# Reading a two-helix binder against ribosomal protein uS10

One acidic side chain stands out on the helices of this binding site, set among mostly greasy neighbors. The target is small ribosomal subunit protein uS10 from Candidatus Tremblaya phenacola, possibly one domain of it.

Target sequence: MNIGVGMLPSMIRIKVKSFNRNLICRFIKQVVNMVVKTGSHLNGPIPLPRKVQKITVLRSPHIDKKARDQLEIRTHKRLLLITHPTINTVELLMRMDIPAELHISVNL

That acid is the target's Glu91. Around it lie Ile87, Val90, Leu93 and Met94, with the positively charged Arg95 close by. Loop residues Leu8, Pro9 and Leu108 and strand residues Ile104 and Val106 extend the greasy surface.

The starting binder is a 66-residue minibinder that meets the target with two helices.

Starting design: EFSYHSSNSLGAQLFRAFAREMRETLRRIMRDPDLSPEEVEARAAEVLELYRRFKRVYERVRRRQQ

Computed backbone of the complex, before any changes:
Amino acid sequence: MNIGVGMLPSMIRIKVKSFNRNLICRFIKQVVNMVVKTGSHLNGPIPLPRKVQKITVLRSPHIDKKARDQLEIRTHKRLLLITHPTINTVELLMRMDIPAELHISVNL
Amino acid sequence: EFSYHSSNSLGAQLFRAFAREMRETLRRIMRDPDLSPEEVEARAAEVLELYRRFKRVYERVRRRQQ
Repeated sequence: MNIGVGMLPSMIRIKVKSFNRNLICRFIKQVVNMVVKTGSHLNGPIPLPRKVQKITVLRSPHIDKKARDQLEIRTHKRLLLITHPTINTVELLMRMDIPAELHISVNL
Repeated sequence: EFSYHSSNSLGAQLFRAFAREMRETLRRIMRDPDLSPEEVEARAAEVLELYRRFKRVYERVRRRQQ
């Protein structure tokens, strides 16, 4: 039973980022399933620009620019928009187990 | 490096966001000059009941993480 507040936000914005793309995809699948089961509407997933950090490592103790290696660290980002969330959607989302490797930011 | 998992959880962030929205709703109800005291009480009771429902869910999740 909806308690009839009528003041539930019209949108929930969930930003998720991680170094591990597979964990993000699994999380998104779980959220999609919850939204469908509870009758809310989902916009997304919306890929956001990933963050790439480059690290230069010398292969040799001697200073030789030709012997340098570059490593990349990629942070994958997604945005999920849940519109007209129901109370049941909110309760299921609150109960989700989130791996520590995912960083989640929620805005209304 | 250790992060505080309960503060990063979806449940914790969602509960805090909804608590903020419910406080704003209560302020709006109490400031509305067109509402009678009885209407203010009824609407405030509905908001508080929703808050208690989400708080109970959040507290159960937090206990499992302890």

In its modelled complex, helix 1 laid Leu10, Leu14 and Phe18 on the greasy surface, while helix 2 paired Arg53 with Glu91 in a salt bridge. All structures and binding outcomes here come from computation; none is a laboratory result. Each trial below was compared with the baseline, the best design up to that point.

## Trial 1: L14G and R60H

Leu14, on helix 1, packed against the target's Ile12, Leu93, Met94 and Val106. Arg60, on helix 2, sat near Arg95, a residue of the same charge. Carrying L14G and R60H, the binder was predicted to form a weaker interaction with the target than the baseline did, so the baseline stayed. The model gave no pose reliable enough to read new contacts from. Glycine has no side chain to fill a greasy pocket, which may explain the drop, though the edits were not separated.

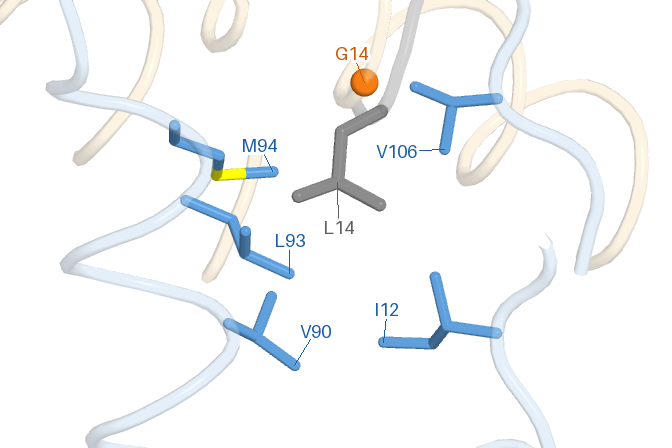
In this close-up of L14G, the old side chain is gray, the new one orange, and the target's Ile12, Val90, Leu93, Met94 and Val106 are blue. The close-ups each come from a single predicted structure, whose polar contacts are dashed; a bond that most other predictions lack is treated as absent in the text.

## Trial 2: T25K

Thr25, further along helix 1, packed against the target's Met7. For T25K, the predicted binding call was unchanged relative to the baseline, and the edit was not carried forward. Lysine's contacts could not be read with confidence. Perhaps this spot contributes little, but the model offers no firm explanation.

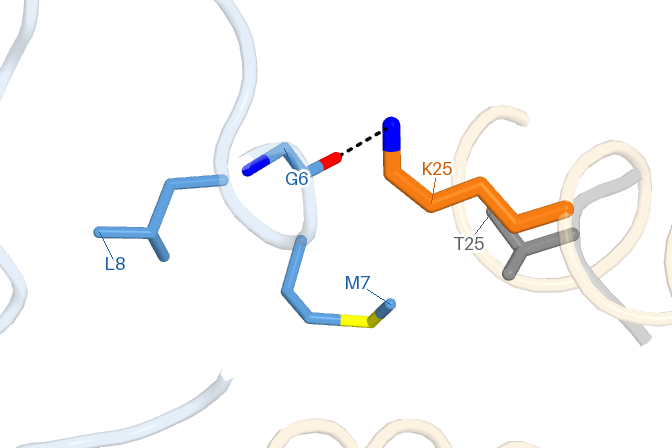
T25K is shown beside the target's Gly6, Met7 and Leu8.

## Trial 3: E21Y

Glu21, on helix 1, touched only the target's Leu108. A note on E21Y: predicted binding went up, by a large margin, and the edited design became the baseline. Tyr21 kept Leu108 and added Leu8 and Pro9, although Leu14 lost its contact with Ile12. A likely reason is that a large aromatic ring suits this greasy patch better than a charged glutamate.

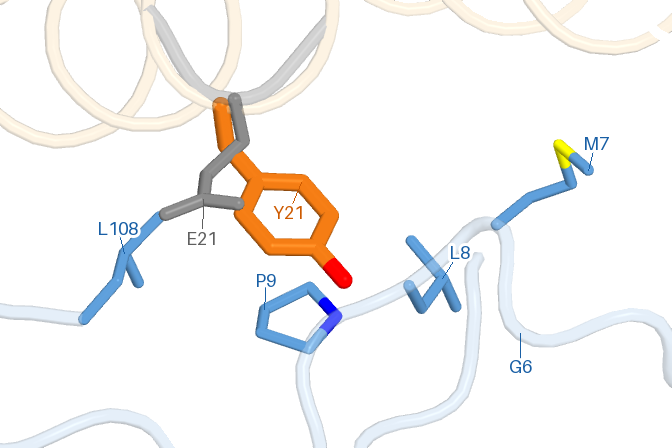
E21Y is shown among the target's Gly6, Met7, Leu8, Pro9 and Leu108.

## Trial 4: R43S and R60N

Both residues sit on helix 2: Arg43 made slight contact with the target's Met7, and Arg60 lay near the like-charged Arg95. Carrying R43S and R60N, the binder was predicted to form an interaction with the target that matched the baseline's, so neither edit was kept. Ser43 still grazed Met7, and Asn60 held no steady contact. Phe54 gained Met94 while Leu50 lost Met7. Removing the like charge at position 60 brought no visible benefit in this pair.

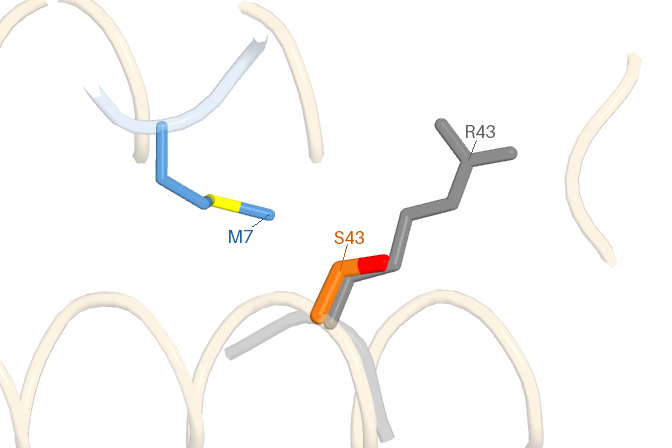
R43S is shown next to the target's Met7.

## Trial 5: L10Y

Leu10, near the start of helix 1, packed against the target's Phe27, Leu93, Met96 and Ile98. The predicted binding call for L10Y was weakened relative to the baseline, which remained in place. Tyr10 kept Leu93 and Ile98, added Ile104 and Val106, and its side chain hydrogen-bonded to the backbone of Leu93. It lost Phe27 and Met96, however, and Gln13 lost its packing on Val106. The bulkier, more polar side chain probably fitted this greasy spot less well.

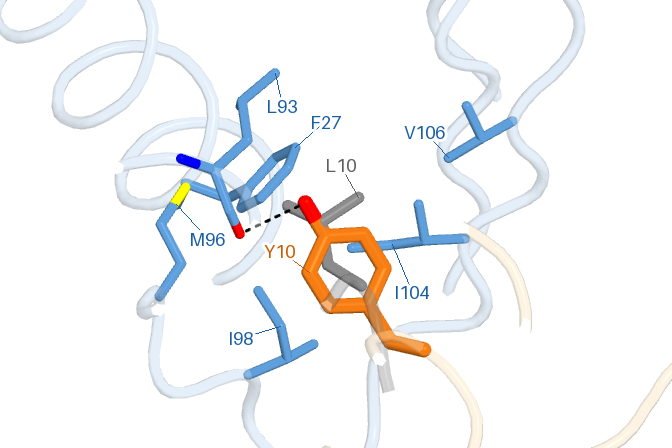
L10Y is shown with the target's Phe27, Leu93, Met96, Ile98, Ile104 and Val106.

## Trial 6: E46R and R53Q

On helix 2, Glu46 packed against the target's Ile3. Arg53 packed on Ile87 and Glu91 and formed a salt bridge with Glu91. A note on E46R and R53Q: predicted binding went down sharply, and the baseline stood. Arg46 only grazed Gly4 and Met7, while Gln53 had no steady contact. Arg60 picked up a salt bridge with Glu91, evidently without making up the difference. Neutral glutamine cannot replace arginine's charge pairing, a plausible cause, but the trial does not isolate it from E46R.

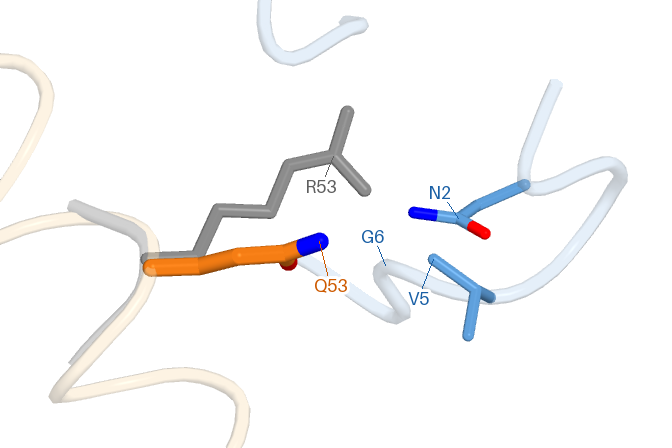
R53Q is shown with the old binder laid onto the new pose, near the target's Asn2, Val5 and Gly6.

## Trial 7: V61L and R64K

Toward the end of helix 2, Val61 packed on the target's Arg95, and Arg64 brushed the same residue. Carrying V61L and R64K, the binder was predicted to form a weaker interaction with the target than the baseline did, so both edits were dropped. Leu61 kept Arg95 and added Met94, but Lys64 had no steady contact and Tyr58 lost Met94. These mixed changes do not clearly explain the result.

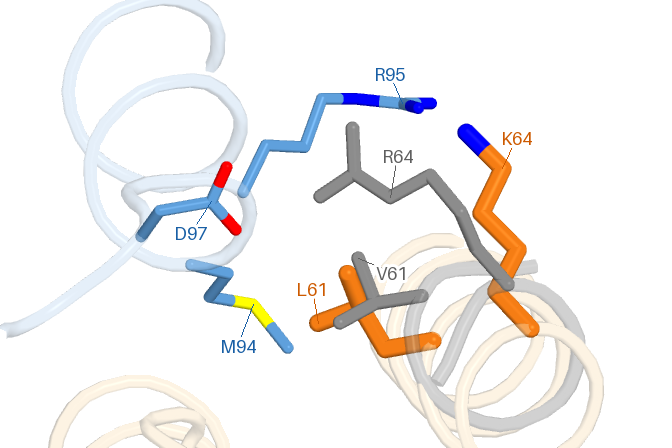
V61L and R64K are shown around the target's Met94, Arg95 and Asp97.

## Trial 8: Q13F

Gln13, on helix 1, packed on the target's Val106, and its side chain hydrogen-bonded to the backbone of Ile104 and Val106. For Q13F, the predicted binding call was unchanged relative to the baseline, which was retained. Phe13 gave up those hydrogen bonds but packed on Ile98, Ile104 and Val106. The backbones of Asn8, Leu10 and Gly11 also gained hydrogen bonds to the target's backbone. Greasy packing may have offset the lost polar contacts.

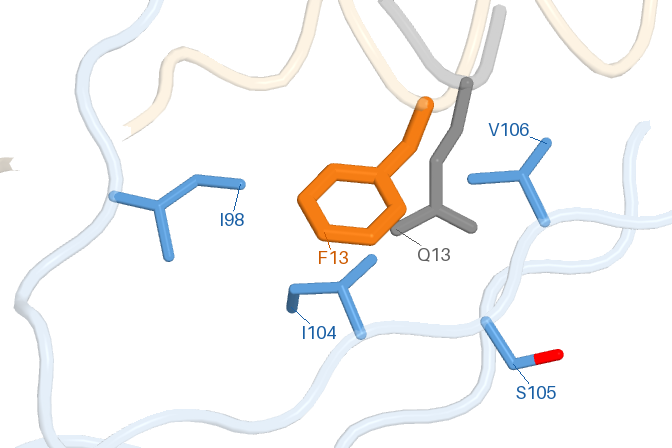
Q13F is shown against the target's Ile98, Ile104, Ser105 and Val106.

## Trial 9: L10Y and V61L

This trial paired two substitutions already seen. In the baseline, Leu10 packed on the target's Phe27, Leu93, Met96 and Ile98, and Val61 packed on Arg95. A note on L10Y and V61L: predicted binding went down by a large margin, leaving the baseline as it was. No dependable pose emerged, so the contacts cannot say why. The result does agree with the earlier drop for L10Y alone.

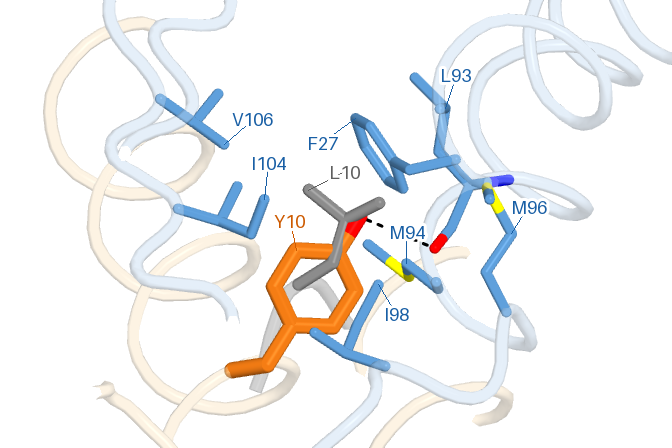
L10Y is shown with the target's Phe27, Leu93, Met94, Met96, Ile98, Ile104 and Val106.

## Trial 10: F15Y

Phe15, on helix 1, packed on the target's Met94. Carrying F15Y, the binder was predicted to form a weaker interaction with the target than the baseline did, and Phe15 was kept. Tyr15 made only slight contact with Met94. Phe54 gained that methionine, but Tyr58 lost it and Phe18 lost Leu8. The added hydroxyl may be unwelcome beside a greasy side chain.

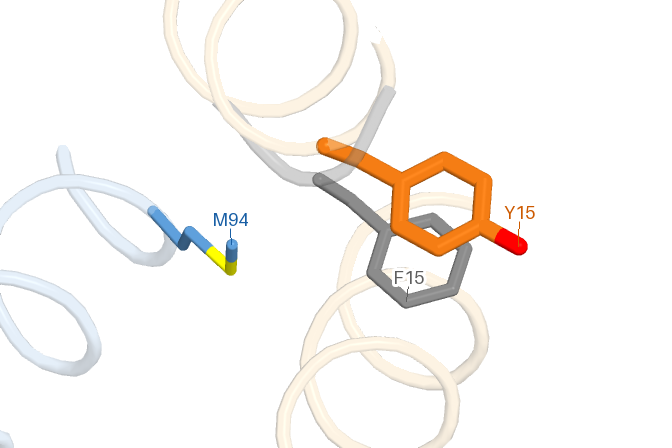
F15Y is shown beside the target's Met94.

## Trial 11: L50F

Leu50, in the middle of helix 2, packed on the target's Met7, Leu8 and Ile87. For L50F, the predicted binding call was weakened relative to the baseline, which stayed. Phe50 kept all three contacts and added Gly4, yet Arg53 lost its salt bridge with Glu91. The larger ring may have disturbed its surroundings, at a cost its extra contact did not repay.

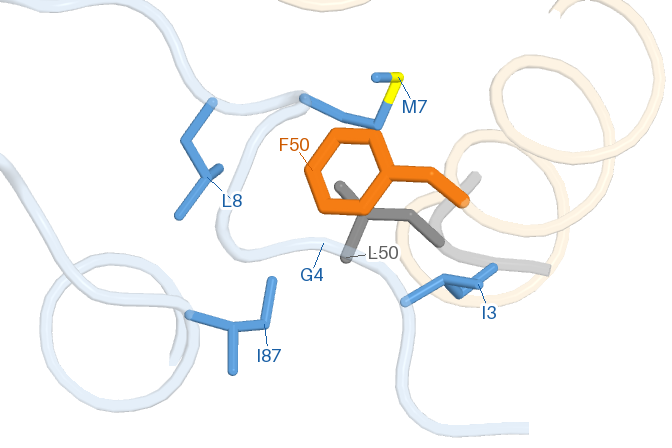
L50F is shown among the target's Ile3, Gly4, Met7, Leu8 and Ile87.

## Trial 12: E46D and V47I

On helix 2, Glu46 packed on the target's Ile3 and Val47 on Met7. A note on E46D and V47I: predicted binding stayed put, and the baseline was unaltered. Asp46 made faint contact with Ile3 and Met7, while Ile47 kept Met7. Both edits preserved the character of the side chain, charged or greasy, which fits the flat result.

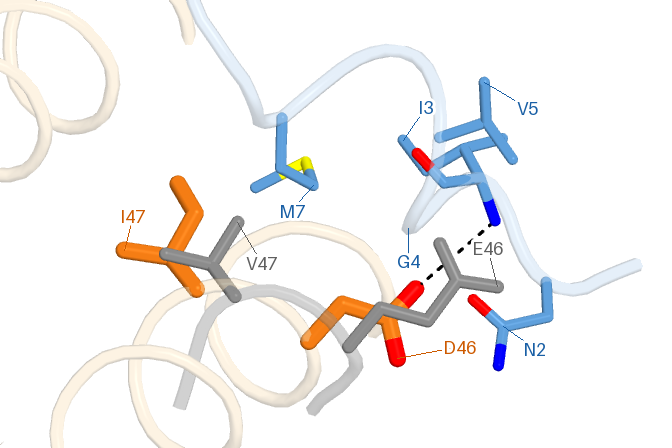
E46D and V47I are shown near the target's Asn2, Ile3, Gly4, Val5 and Met7.

## Trial 13: Q13L and L14I

On helix 1, Gln13 packed on the target's Val106 and hydrogen-bonded through its side chain to the backbone of Ile104 and Val106. Leu14 packed on Leu93, Met94 and Val106. Carrying Q13L and L14I, the binder was predicted to form a weaker interaction with the target than the baseline did, so neither edit was kept. Leu13 packed on Ile104 and Val106 without the hydrogen bonds, and Ile14 kept its predecessor's contacts. Leucine may not repay the lost polar contacts as the larger phenylalanine seemed to, but L14I could also have contributed.

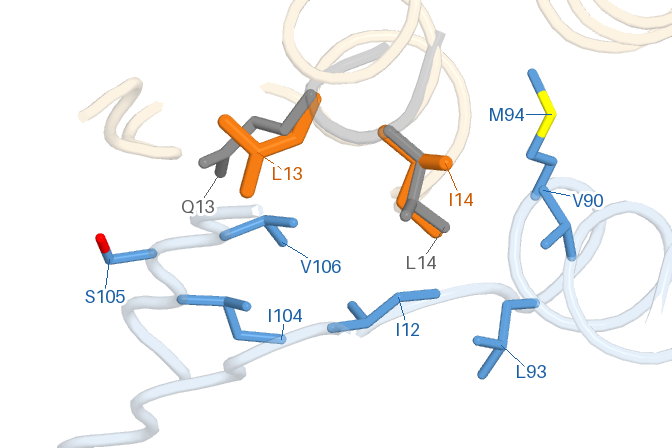
Q13L and L14I are shown with the target's Ile12, Val90, Leu93, Met94, Ile104, Ser105 and Val106.

## Trial 14: G11A and L50I

Gly11, on helix 1, barely met the target's Met94. Leu50, on helix 2, packed on Met7, Leu8 and Ile87. For G11A and L50I, the predicted binding call was improved relative to the baseline, and both edits were carried forward. Ala11 packed on Met94, while Ile50 kept Met7 and Ile87 but lost Leu8. Alanine's small greasy side chain may have helped at Met94, though the pair cannot show which edit mattered.

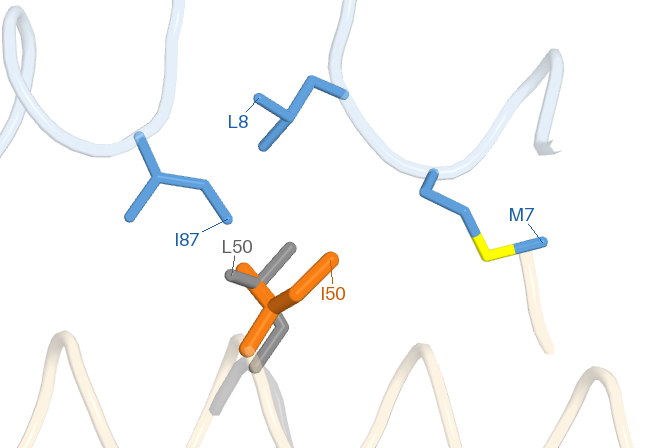
L50I is shown against the target's Met7, Leu8 and Ile87.

## Trial 15: V57T

Val57, on helix 2, packed on the target's Glu91, Met94 and Arg95. A note on V57T: predicted binding stayed put, so the edit was not adopted here. Thr57 kept all three contacts and added a hydrogen bond to Glu91, and Arg53 gained one to Asn88. Threonine is close to valine in size, which may be why the swap was tolerated; the new hydrogen bonds brought no predicted gain.

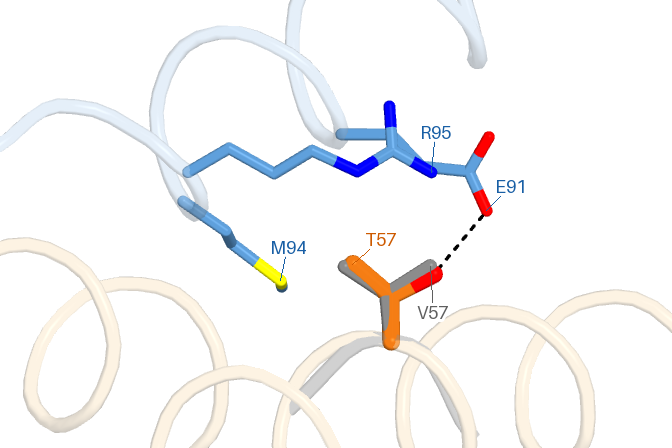
V57T is shown beside the target's Glu91, Met94 and Arg95.

## Trial 16: Y21I and Q65F

Tyr21, on helix 1, packed on the target's Leu8, Pro9 and Leu108. Gln65, near the end of helix 2, had no steady contact. Carrying Y21I and Q65F, the binder was predicted to form a far weaker interaction with the target than the baseline did, and the baseline held. Ile21 kept only Pro9, and Phe65 still touched nothing steadily. Losing the broad aromatic ring is the likelier cause, though the edits were tested together.

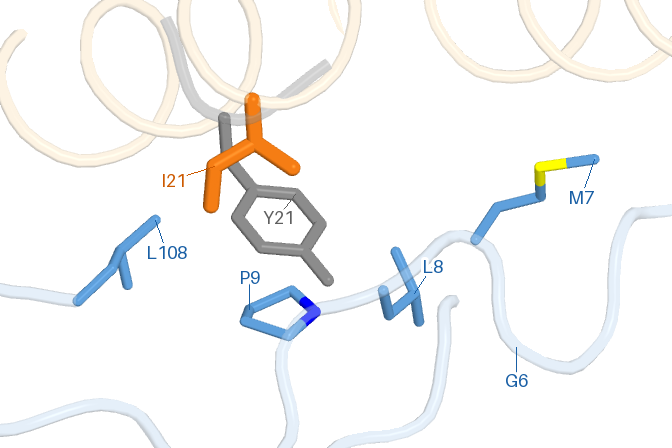
Y21I is shown with the target's Gly6, Met7, Leu8, Pro9 and Leu108.

## Trial 17: F18M and V57T

Phe18, on helix 1, packed on the target's Leu8, Pro9, Ile12, Val90 and Leu108. Val57 again packed on Glu91, Met94 and Arg95. For F18M and V57T, the predicted binding call was improved relative to the baseline, and both edits were adopted. Met18 kept Pro9, Ile12 and Val90, while Thr57 hydrogen-bonded to Glu91. Leu14 gained Val90, and Phe15 gained Met94. Since V57T alone had changed little, F18M may have supplied much of the gain, perhaps because methionine is flexible as well as greasy; it was never tried alone.

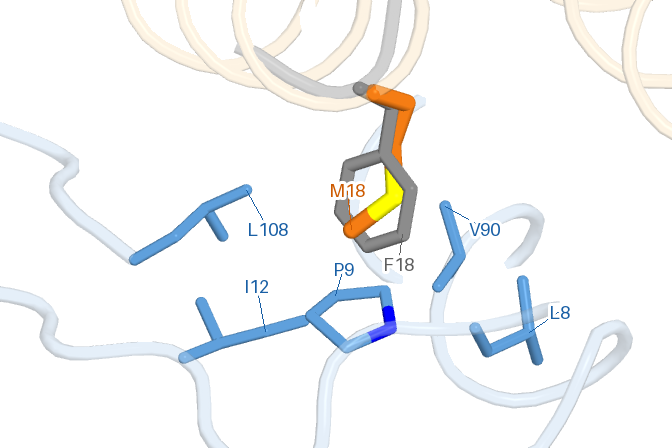
F18M is shown among the target's Leu8, Pro9, Ile12, Val90 and Leu108.

## The overall best design

The best design carried E21Y, G11A, L50I, F18M and V57T, and its predicted binding was far stronger than the starting design's.

Final design: EFSYHSSNSLAAQLFRAMARYMRETLRRIMRDPDLSPEEVEARAAEVLEIYRRFKRTYERVRRRQQ

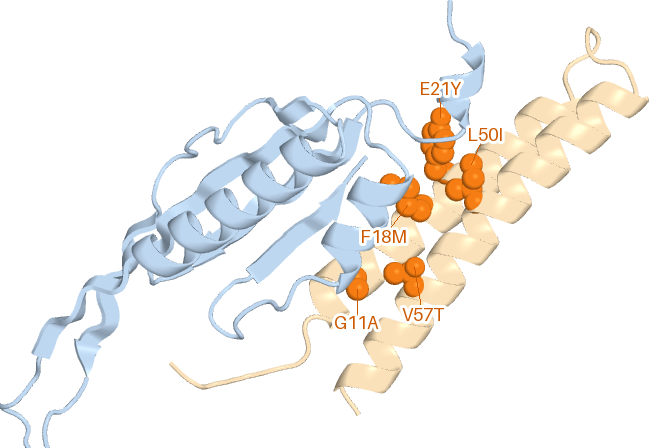
The whole final complex shows the target in pale blue and the binder in pale orange, with side chains changed from the start as orange spheres.

## What this target wants from a binder

The predictions favored greasy side chains along helix 1, chosen to fit. Leucine served best at position 10, where tyrosine lost ground, and phenylalanine at 15, where even an added hydroxyl hurt. Leucine at 14 also looks worth keeping, although both of its replacements were tested in pairs. Methionine at 18 and alanine at 11 arrived in improved pairs, so their individual value is less certain.

Position 21 gave the clearest lesson: a tyrosine there faced the target's Leu8, Pro9 and Leu108, and in the final model its side chain also hydrogen-bonded to the backbone of Gly6 and Leu8. Glutamate was much poorer, and isoleucine appeared to be. Position 13 accepted either glutamine or phenylalanine, while leucine appeared only in a weakened pair.

On helix 2, the predictions favored an arginine at 53 to answer Glu91, a compact greasy residue at 50 rather than phenylalanine, and valine at 61, with leucine there appearing only in weakened pairs. Position 57 took valine or threonine about equally well. Changes at 25, and the paired changes at 46 and 47, mattered little. The predictions advise against opening a gap in the greasy face, crowding it with oversized rings, or giving up the positive charge opposite Glu91.